A minibinder against a RelE/StbE toxin

The target is a RelE/StbE replicon stabilization toxin from Methanosarcina. The site is a mostly helical surface, with contributions from a strand and a loop, and the binder is a helical miniprotein of 94 residues. Every structure and binding outcome described here is computed rather than measured.

Target sequence: MFEVFFDIPAQDFMMKADENTHSRIREILKELASDPVPLGAKRIIESQEKLFRFRSRHLRLLYRVDYEKLAIVVITIEPLSRMSR

Starting binder sequence: SEEELQEEATRIINNVTDRRAQRELRILYTQMLLGEDAGRKSRALRRIAAVANALPNRGQRRELKRIVRELAERLRRRSGDDDTYEAVLEELDR

Predicted starting complex, target first:
């Protein structure tokens, strides 16, 4: 299973978010920990890192995956906008 | 209120001047927020208490220990789990 870590922007989001948002994040992380690239995750092309964007439960996560260390680092978490495509 | 407690905990953690301790506290606090049950949340709180005990600044140490106690009390009220609450208090008093 992948271990999940948070970079500073994601930590800031977590520390401001309410309990309902924490519950949504927890469910997303369970999914990513068992399958870091689930259906609907989009690879962001990067020269040196495997970056992915995943939209779920009204949140958008930007994260990277380290297959050698079996780690996921969540970089940002954002609420989805009503005008989001 | 719960929102006020979360804001206060955030402020106290971000005011810790030992940078390595602050980084660890932010990680542990995030783990506490995301804990699936009272046991997991309590484990994170005990780790925060251990970091608090090691803080060199007396004022920061006292304030962080106070907020951990309040968080543990809230967790007990919500979960009814007295054993995890007592474990946090035991760590705080070490």

The site combines nonpolar target residues, including F6, M14, M15 and I25, with polar ones such as Q11, D12, E19, H22, R26 and K30. The binder meets it mainly through its first two helices and the loop that follows them. Each step makes one mutation in the running best, which at first is the starting design.

The first step is L33R, in the binder's second helix, where the leucine rests against target M14 and H22. The prediction is that L33R may render the binder far less potent at binding the target than the running best. No reliable bound arrangement emerges, perhaps because a long, charged side chain suits this contact less well than a compact hydrocarbon. Leucine stays.

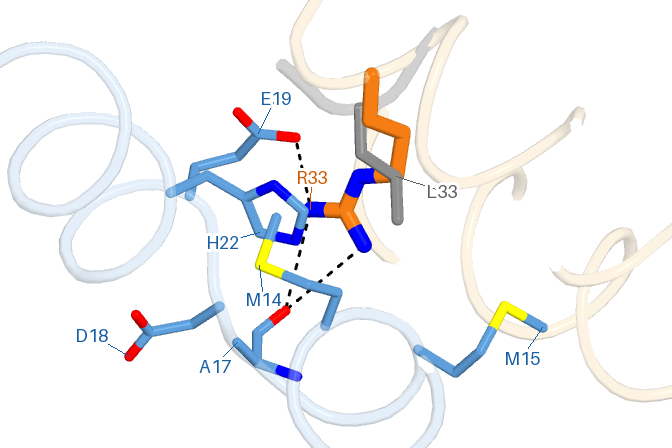
Binder mutation L33R, with the old side chain in gray, the new one in orange and target residues, including M14, M15, E19 and H22, in blue. Only one of the repeated predictions is pictured each time, with dashes for its possible hydrogen bonds; the description keeps to bonds found in a majority of the models.

The next step, L33T, replaces the same leucine beside target M14 and H22 with a small, uncharged residue. The flag on L33T is a large predicted loss of affinity, and it is set aside. The binder cannot be placed with confidence. Threonine is shorter, more polar and less comfortable in a helix, any of which could matter.

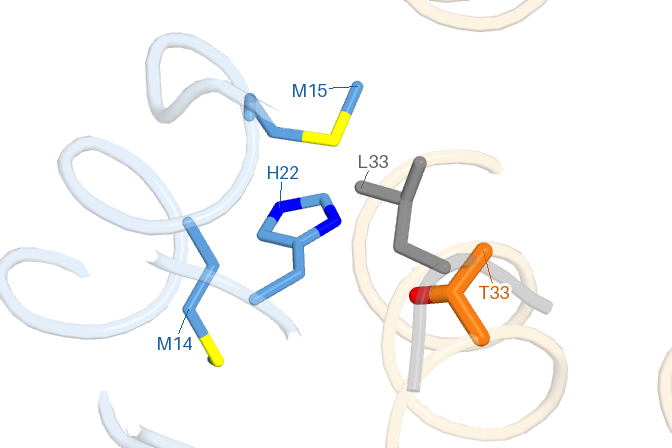
Binder mutation L33T, shown with target M14, M15 and H22.

With L33K, the leucine touching target M14 and H22 becomes a flexible chain ending in an amine. The sequence containing L33K is predicted to bind much more loosely and is dropped. Its position on the target is uncertain. The methylene groups of lysine seem a poor substitute for leucine's branched, uncharged tip.

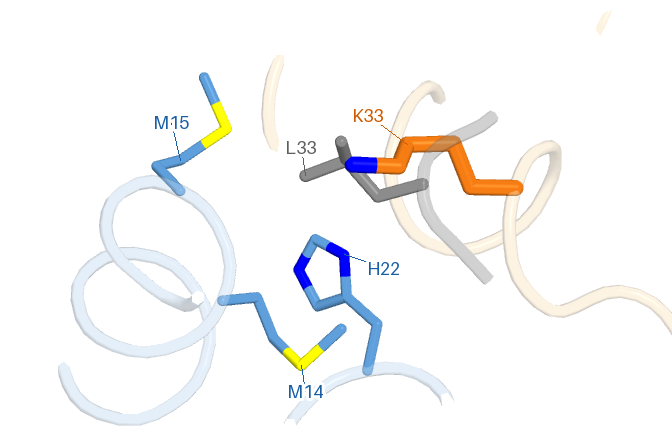
Binder mutation L33K beside target M14, M15 and H22.

One residue along, L34Y changes a leucine that nestles among target F6, M14, H22 and I25 and has a backbone hydrogen bond with target R26. The computed binding verdict on L34Y is much worsened, so L34 remains. There is no dependable model of the complex, but a rigid ring with a hydroxyl plausibly fits badly among these largely nonpolar neighbours.

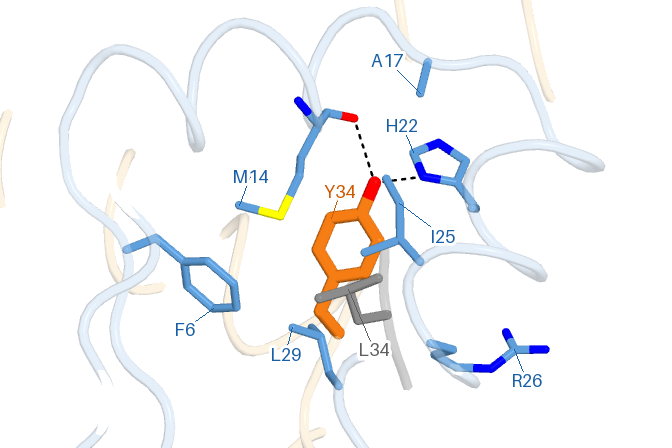
Binder mutation L34Y among target residues including F6, M14, H22, I25 and R26.

T30F puts an aromatic ring in place of a second-helix threonine that contacts target F6 and M14. T30F is expected to leave the binder far less potent than the running best and is not kept. No convincing binding mode appears. The neighbours are nonpolar, so the likelier difficulty is the size and shape of the ring.

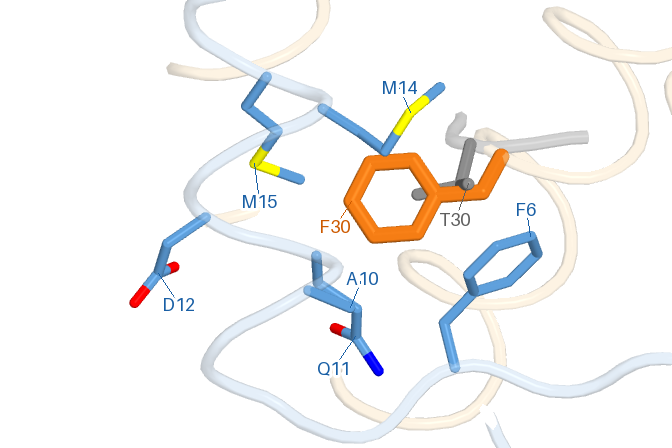
Binder mutation T30F with target residues including F6, Q11, M14 and M15.

R26S shortens an arginine in the binder's second helix that forms a salt bridge with target D12, hydrogen bonds to Q11 and lies against Q11 and M15. R26S is flagged for a large modelled drop in affinity, and arginine is retained. The variant's placement is unresolved. Serine has no charge and presumably cannot reach these partners.

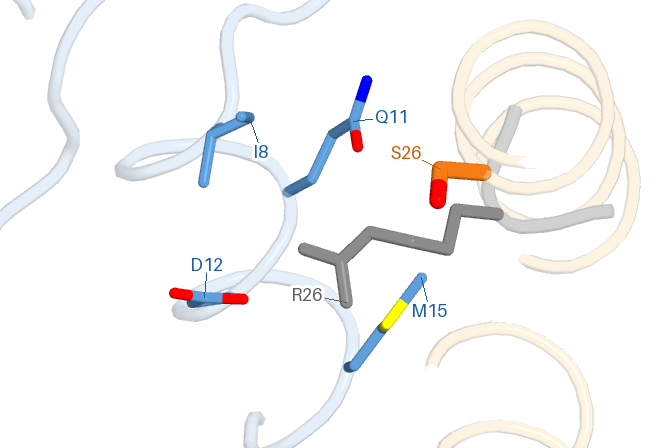
Binder mutation R26S with target I8, Q11, D12 and M15.

In the first helix, T10I exchanges a threonine touching target M15 for a larger, nonpolar residue. The sequence containing T10I is predicted to bind more loosely, so threonine stays. Isoleucine still touches M15, and the contacts do not explain the difference.

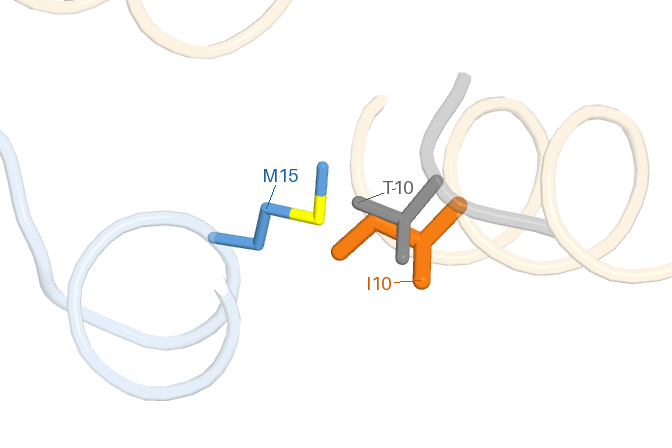
Binder mutation T10I next to target M15.

Q6Y alters a first-helix glutamine that hydrogen bonds to the target backbone at M15 and A17. The verdict on Q6Y is that predicted binding worsens greatly, and it is discarded. The complex has no trustworthy geometry. Tyrosine probably cannot reproduce the bonds that a slim, flexible amide makes to a main chain.

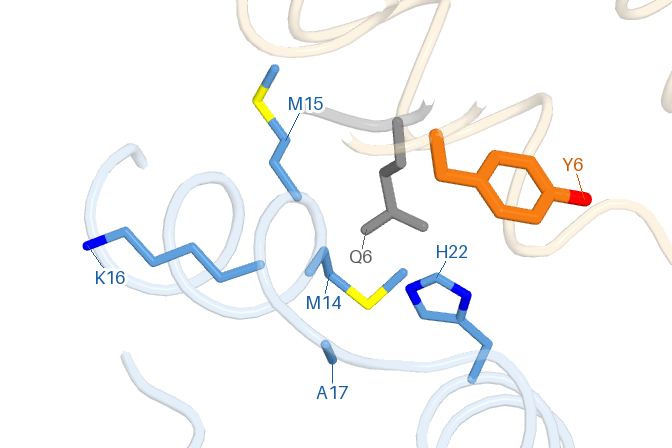
Binder mutation Q6Y with target residues including M15, K16 and A17.

L33E puts a negative charge where the binder's leucine meets target M14 and H22. By prediction, L33E may make the binder far less potent, and the starting design remains the running best. No secure docking is found. Since both charges and a small polar residue fare poorly here, the position appears to need nonpolar bulk.

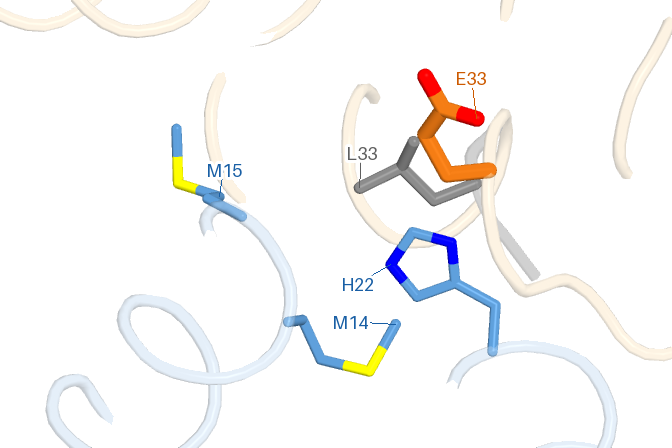
Binder mutation L33E, laid onto the earlier design's pose, with target M14, M15 and H22.

I27V removes one carbon from a second-helix isoleucine that only grazes target Q11. The flag on I27V is a large predicted gain in affinity, and this variant becomes the running best. Valine also just brushes Q11, so the contacts leave the gain unexplained. Easier seating of the helix is one possibility.

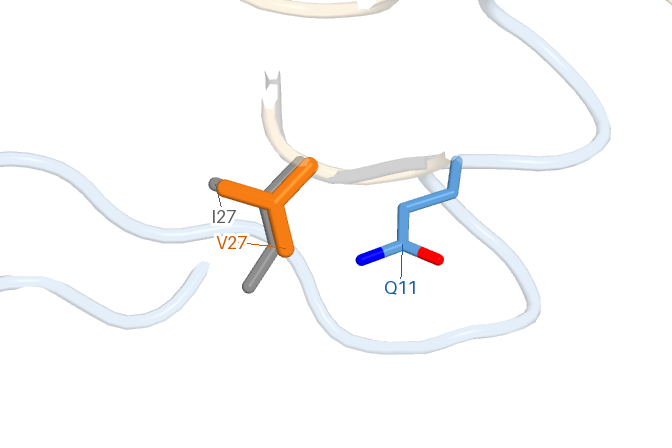
Binder mutation I27V near target Q11.

D83E lengthens an acidic residue in the fifth helix that has no lasting contact with the target. The sequence containing D83E is expected to bind about as tightly as the running best and is not adopted. Glutamate likewise makes no regular contact, and conserving the charge outside the interface probably changes little.

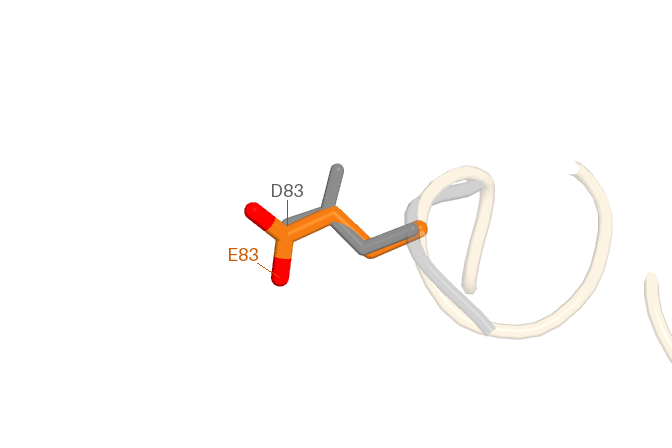
Binder mutation D83E, with no target residue near enough to draw.

T30I replaces the threonine against target F6 and M14 with another beta-branched residue. The computed binding verdict on T30I is improved, and it joins I27V in the running best. Isoleucine keeps both contacts and also reaches target Q11 and M15. A modest nonpolar enlargement seems to fill space that phenylalanine may overfill, although T30F was made without V27.

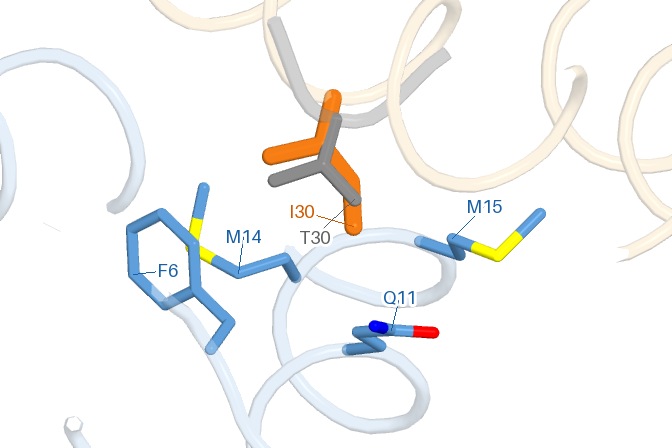
Binder mutation T30I with target F6, Q11, M14 and M15.

L5E introduces a charge at a first-helix leucine with no persistent target contact. L5E is predicted to render the binder far less potent than the running best, so leucine stays. The glutamate does not engage the target either, yet the interface shifts. Binder L34 loses target H22, I25 and its backbone hydrogen bond with R26 while gaining target L29, and binder R40 meets target E3 in a salt bridge. L5 may support the helix arrangement that presents the binding face.

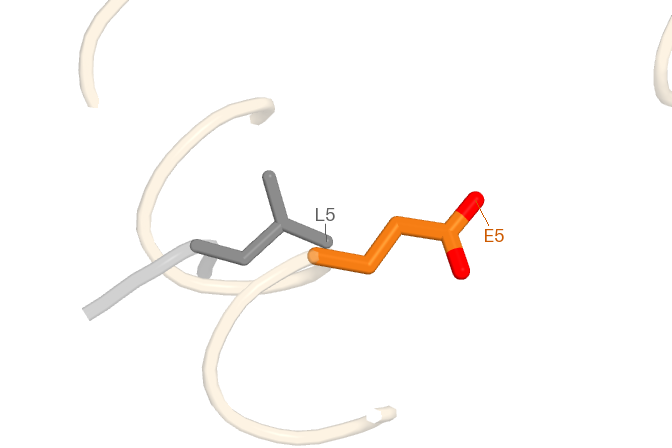
Binder mutation L5E, with no target residue within drawing range.

L34F places a phenyl ring where leucine meets target F6, M14, H22 and I25 and has its backbone bond with target R26. L34F is flagged for a large computed loss of affinity and is left behind. Phenylalanine keeps M14, H22 and I25 but loses F6 and the hydrogen bond, while binder E36 loses its packing and salt bridge with target K30. Taken with L34Y, this suggests that an aromatic ring unseats this end of the helix, with or without a hydroxyl.

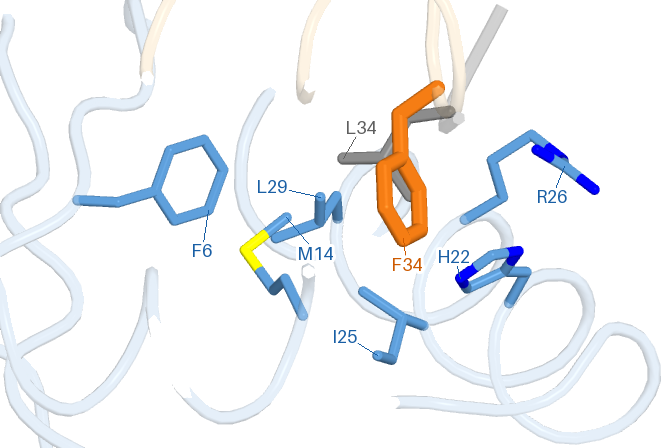
Binder mutation L34F among target F6, M14, H22, I25, R26 and L29.

T84D adds a charge at a fifth-helix threonine that makes no consistent target contact. The sequence containing T84D is modelled as binding with roughly unchanged tightness, and the running best stands. Aspartate gains no partner on the target. Binder E36 stops packing against target K30 but keeps the salt bridge, apparently at little cost.

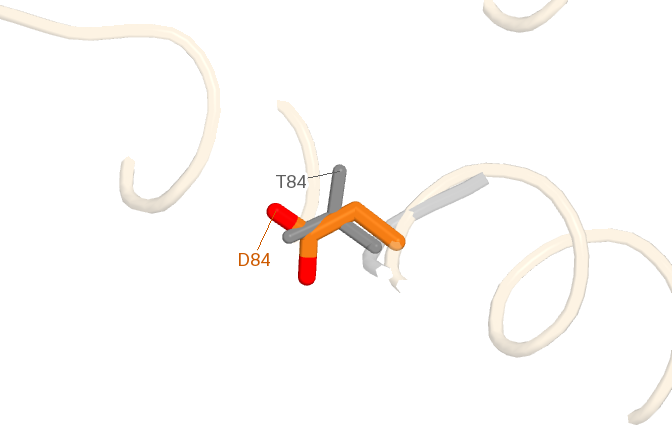
Binder mutation T84D, with no target residue close enough to show.

R94Q neutralizes the side chain of the binder's C-terminal residue, which has no stable contact with the target. The predicted binding verdict on R94Q is essentially steady, and it is not carried forward. Glutamine also stays out of the interface, so this charge seems to matter little.

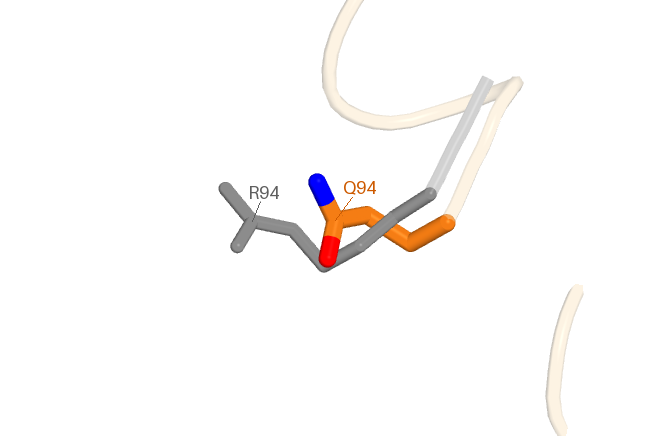
Binder mutation R94Q, with no target residue near enough to appear.

R26H substitutes an imidazole ring at the binder arginine that now pairs with target D12, hydrogen bonds to Q11 and leans on M15. R26H is expected to make the binder far less potent, and arginine stays. The bound geometry is uncertain. Histidine is shorter and mostly neutral, so, as with serine, lost reach and charge are the likely cause.

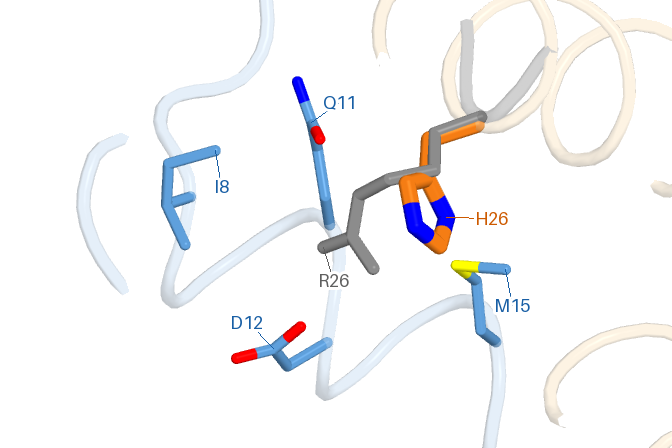
Binder mutation R26H, laid onto the earlier design's pose, with target I8, Q11, D12 and M15.

Y29K changes a second-helix tyrosine that lies against target M15. The flag on Y29K is a large predicted fall in affinity, so tyrosine is kept. No well-defined complex results. Aromatic rings pair favorably with methionine, and a flexible, charged lysine probably offers no comparable surface.

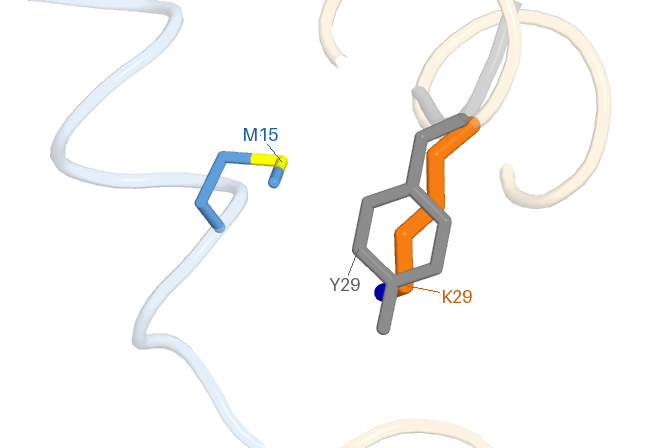
Binder mutation Y29K beside target M15.

I30W puts an indole in place of the isoleucine contacting target F6, Q11, M14 and M15. The sequence containing I30W is predicted to bind much more loosely and is not taken up. It cannot be positioned reliably. Together with threonine, isoleucine and phenylalanine, tryptophan points to a space that welcomes a medium aliphatic group but has no room for a ring.

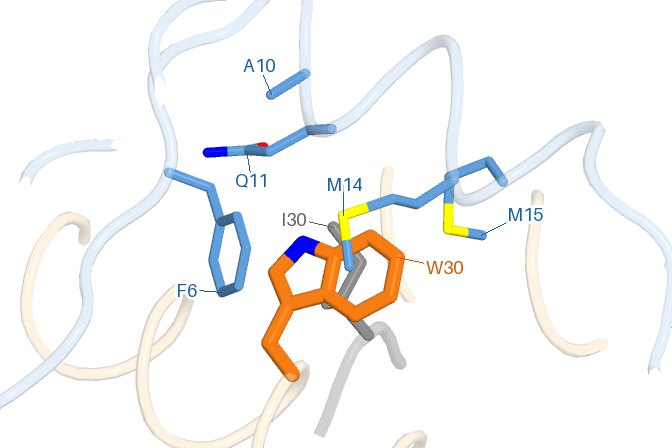
Binder mutation I30W with target F6, A10, Q11, M14 and M15.

The best design overall carries I27V and T30I. It is predicted to bind far better than the start, and its interface is modelled with confidence.

Final binder sequence: SEEELQEEATRIINNVTDRRAQRELRVLYIQMLLGEDAGRKSRALRRIAAVANALPNRGQRRELKRIVRELAERLRRRSGDDDTYEAVLEELDR

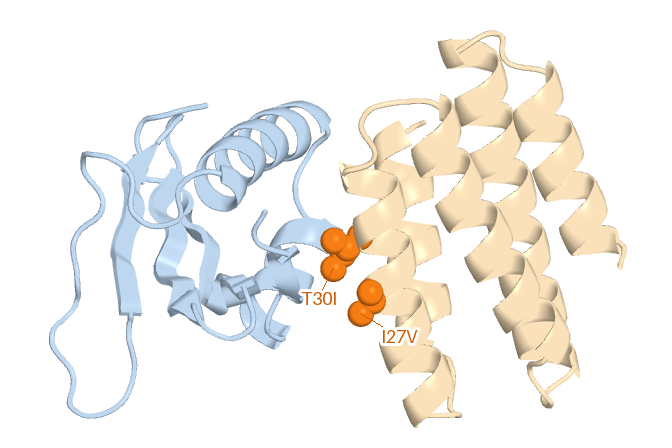
The whole final complex, with the target in pale blue, the binder in pale orange and the side chains changed by I27V and T30I as orange spheres.

Against this target, the predictions favor a helix that lays medium aliphatic side chains on the surface formed by target F6, M14, M15, H22 and I25. That means isoleucine at binder position 30 and leucine at 33 and 34, with tyrosine at 29 covering target M15. At the edge, valine is preferred to isoleucine at binder position 27, for reasons the contacts do not reveal.

Around this core they favor keeping specific polar residues: binder R26 for target Q11 and D12, binder Q6 for the target backbone at M15 and A17, and binder T10, which in the final model both touches target M15 and hydrogen bonds to its backbone. Salt bridges from binder E36 to target K30 and from binder R78 to target E19 are also present, though no step tests them directly.

The predictions argue against aromatic rings at binder positions 30 and 34, charged or small polar residues at 33, shorter neutral residues at 26, lysine at 29, tyrosine at 6 and isoleucine at 10. Outside the interface, the mutations at 83, 84 and 94 make little difference, but glutamate at 5 carries a large predicted cost, so a residue that does not touch the target is not necessarily free to change.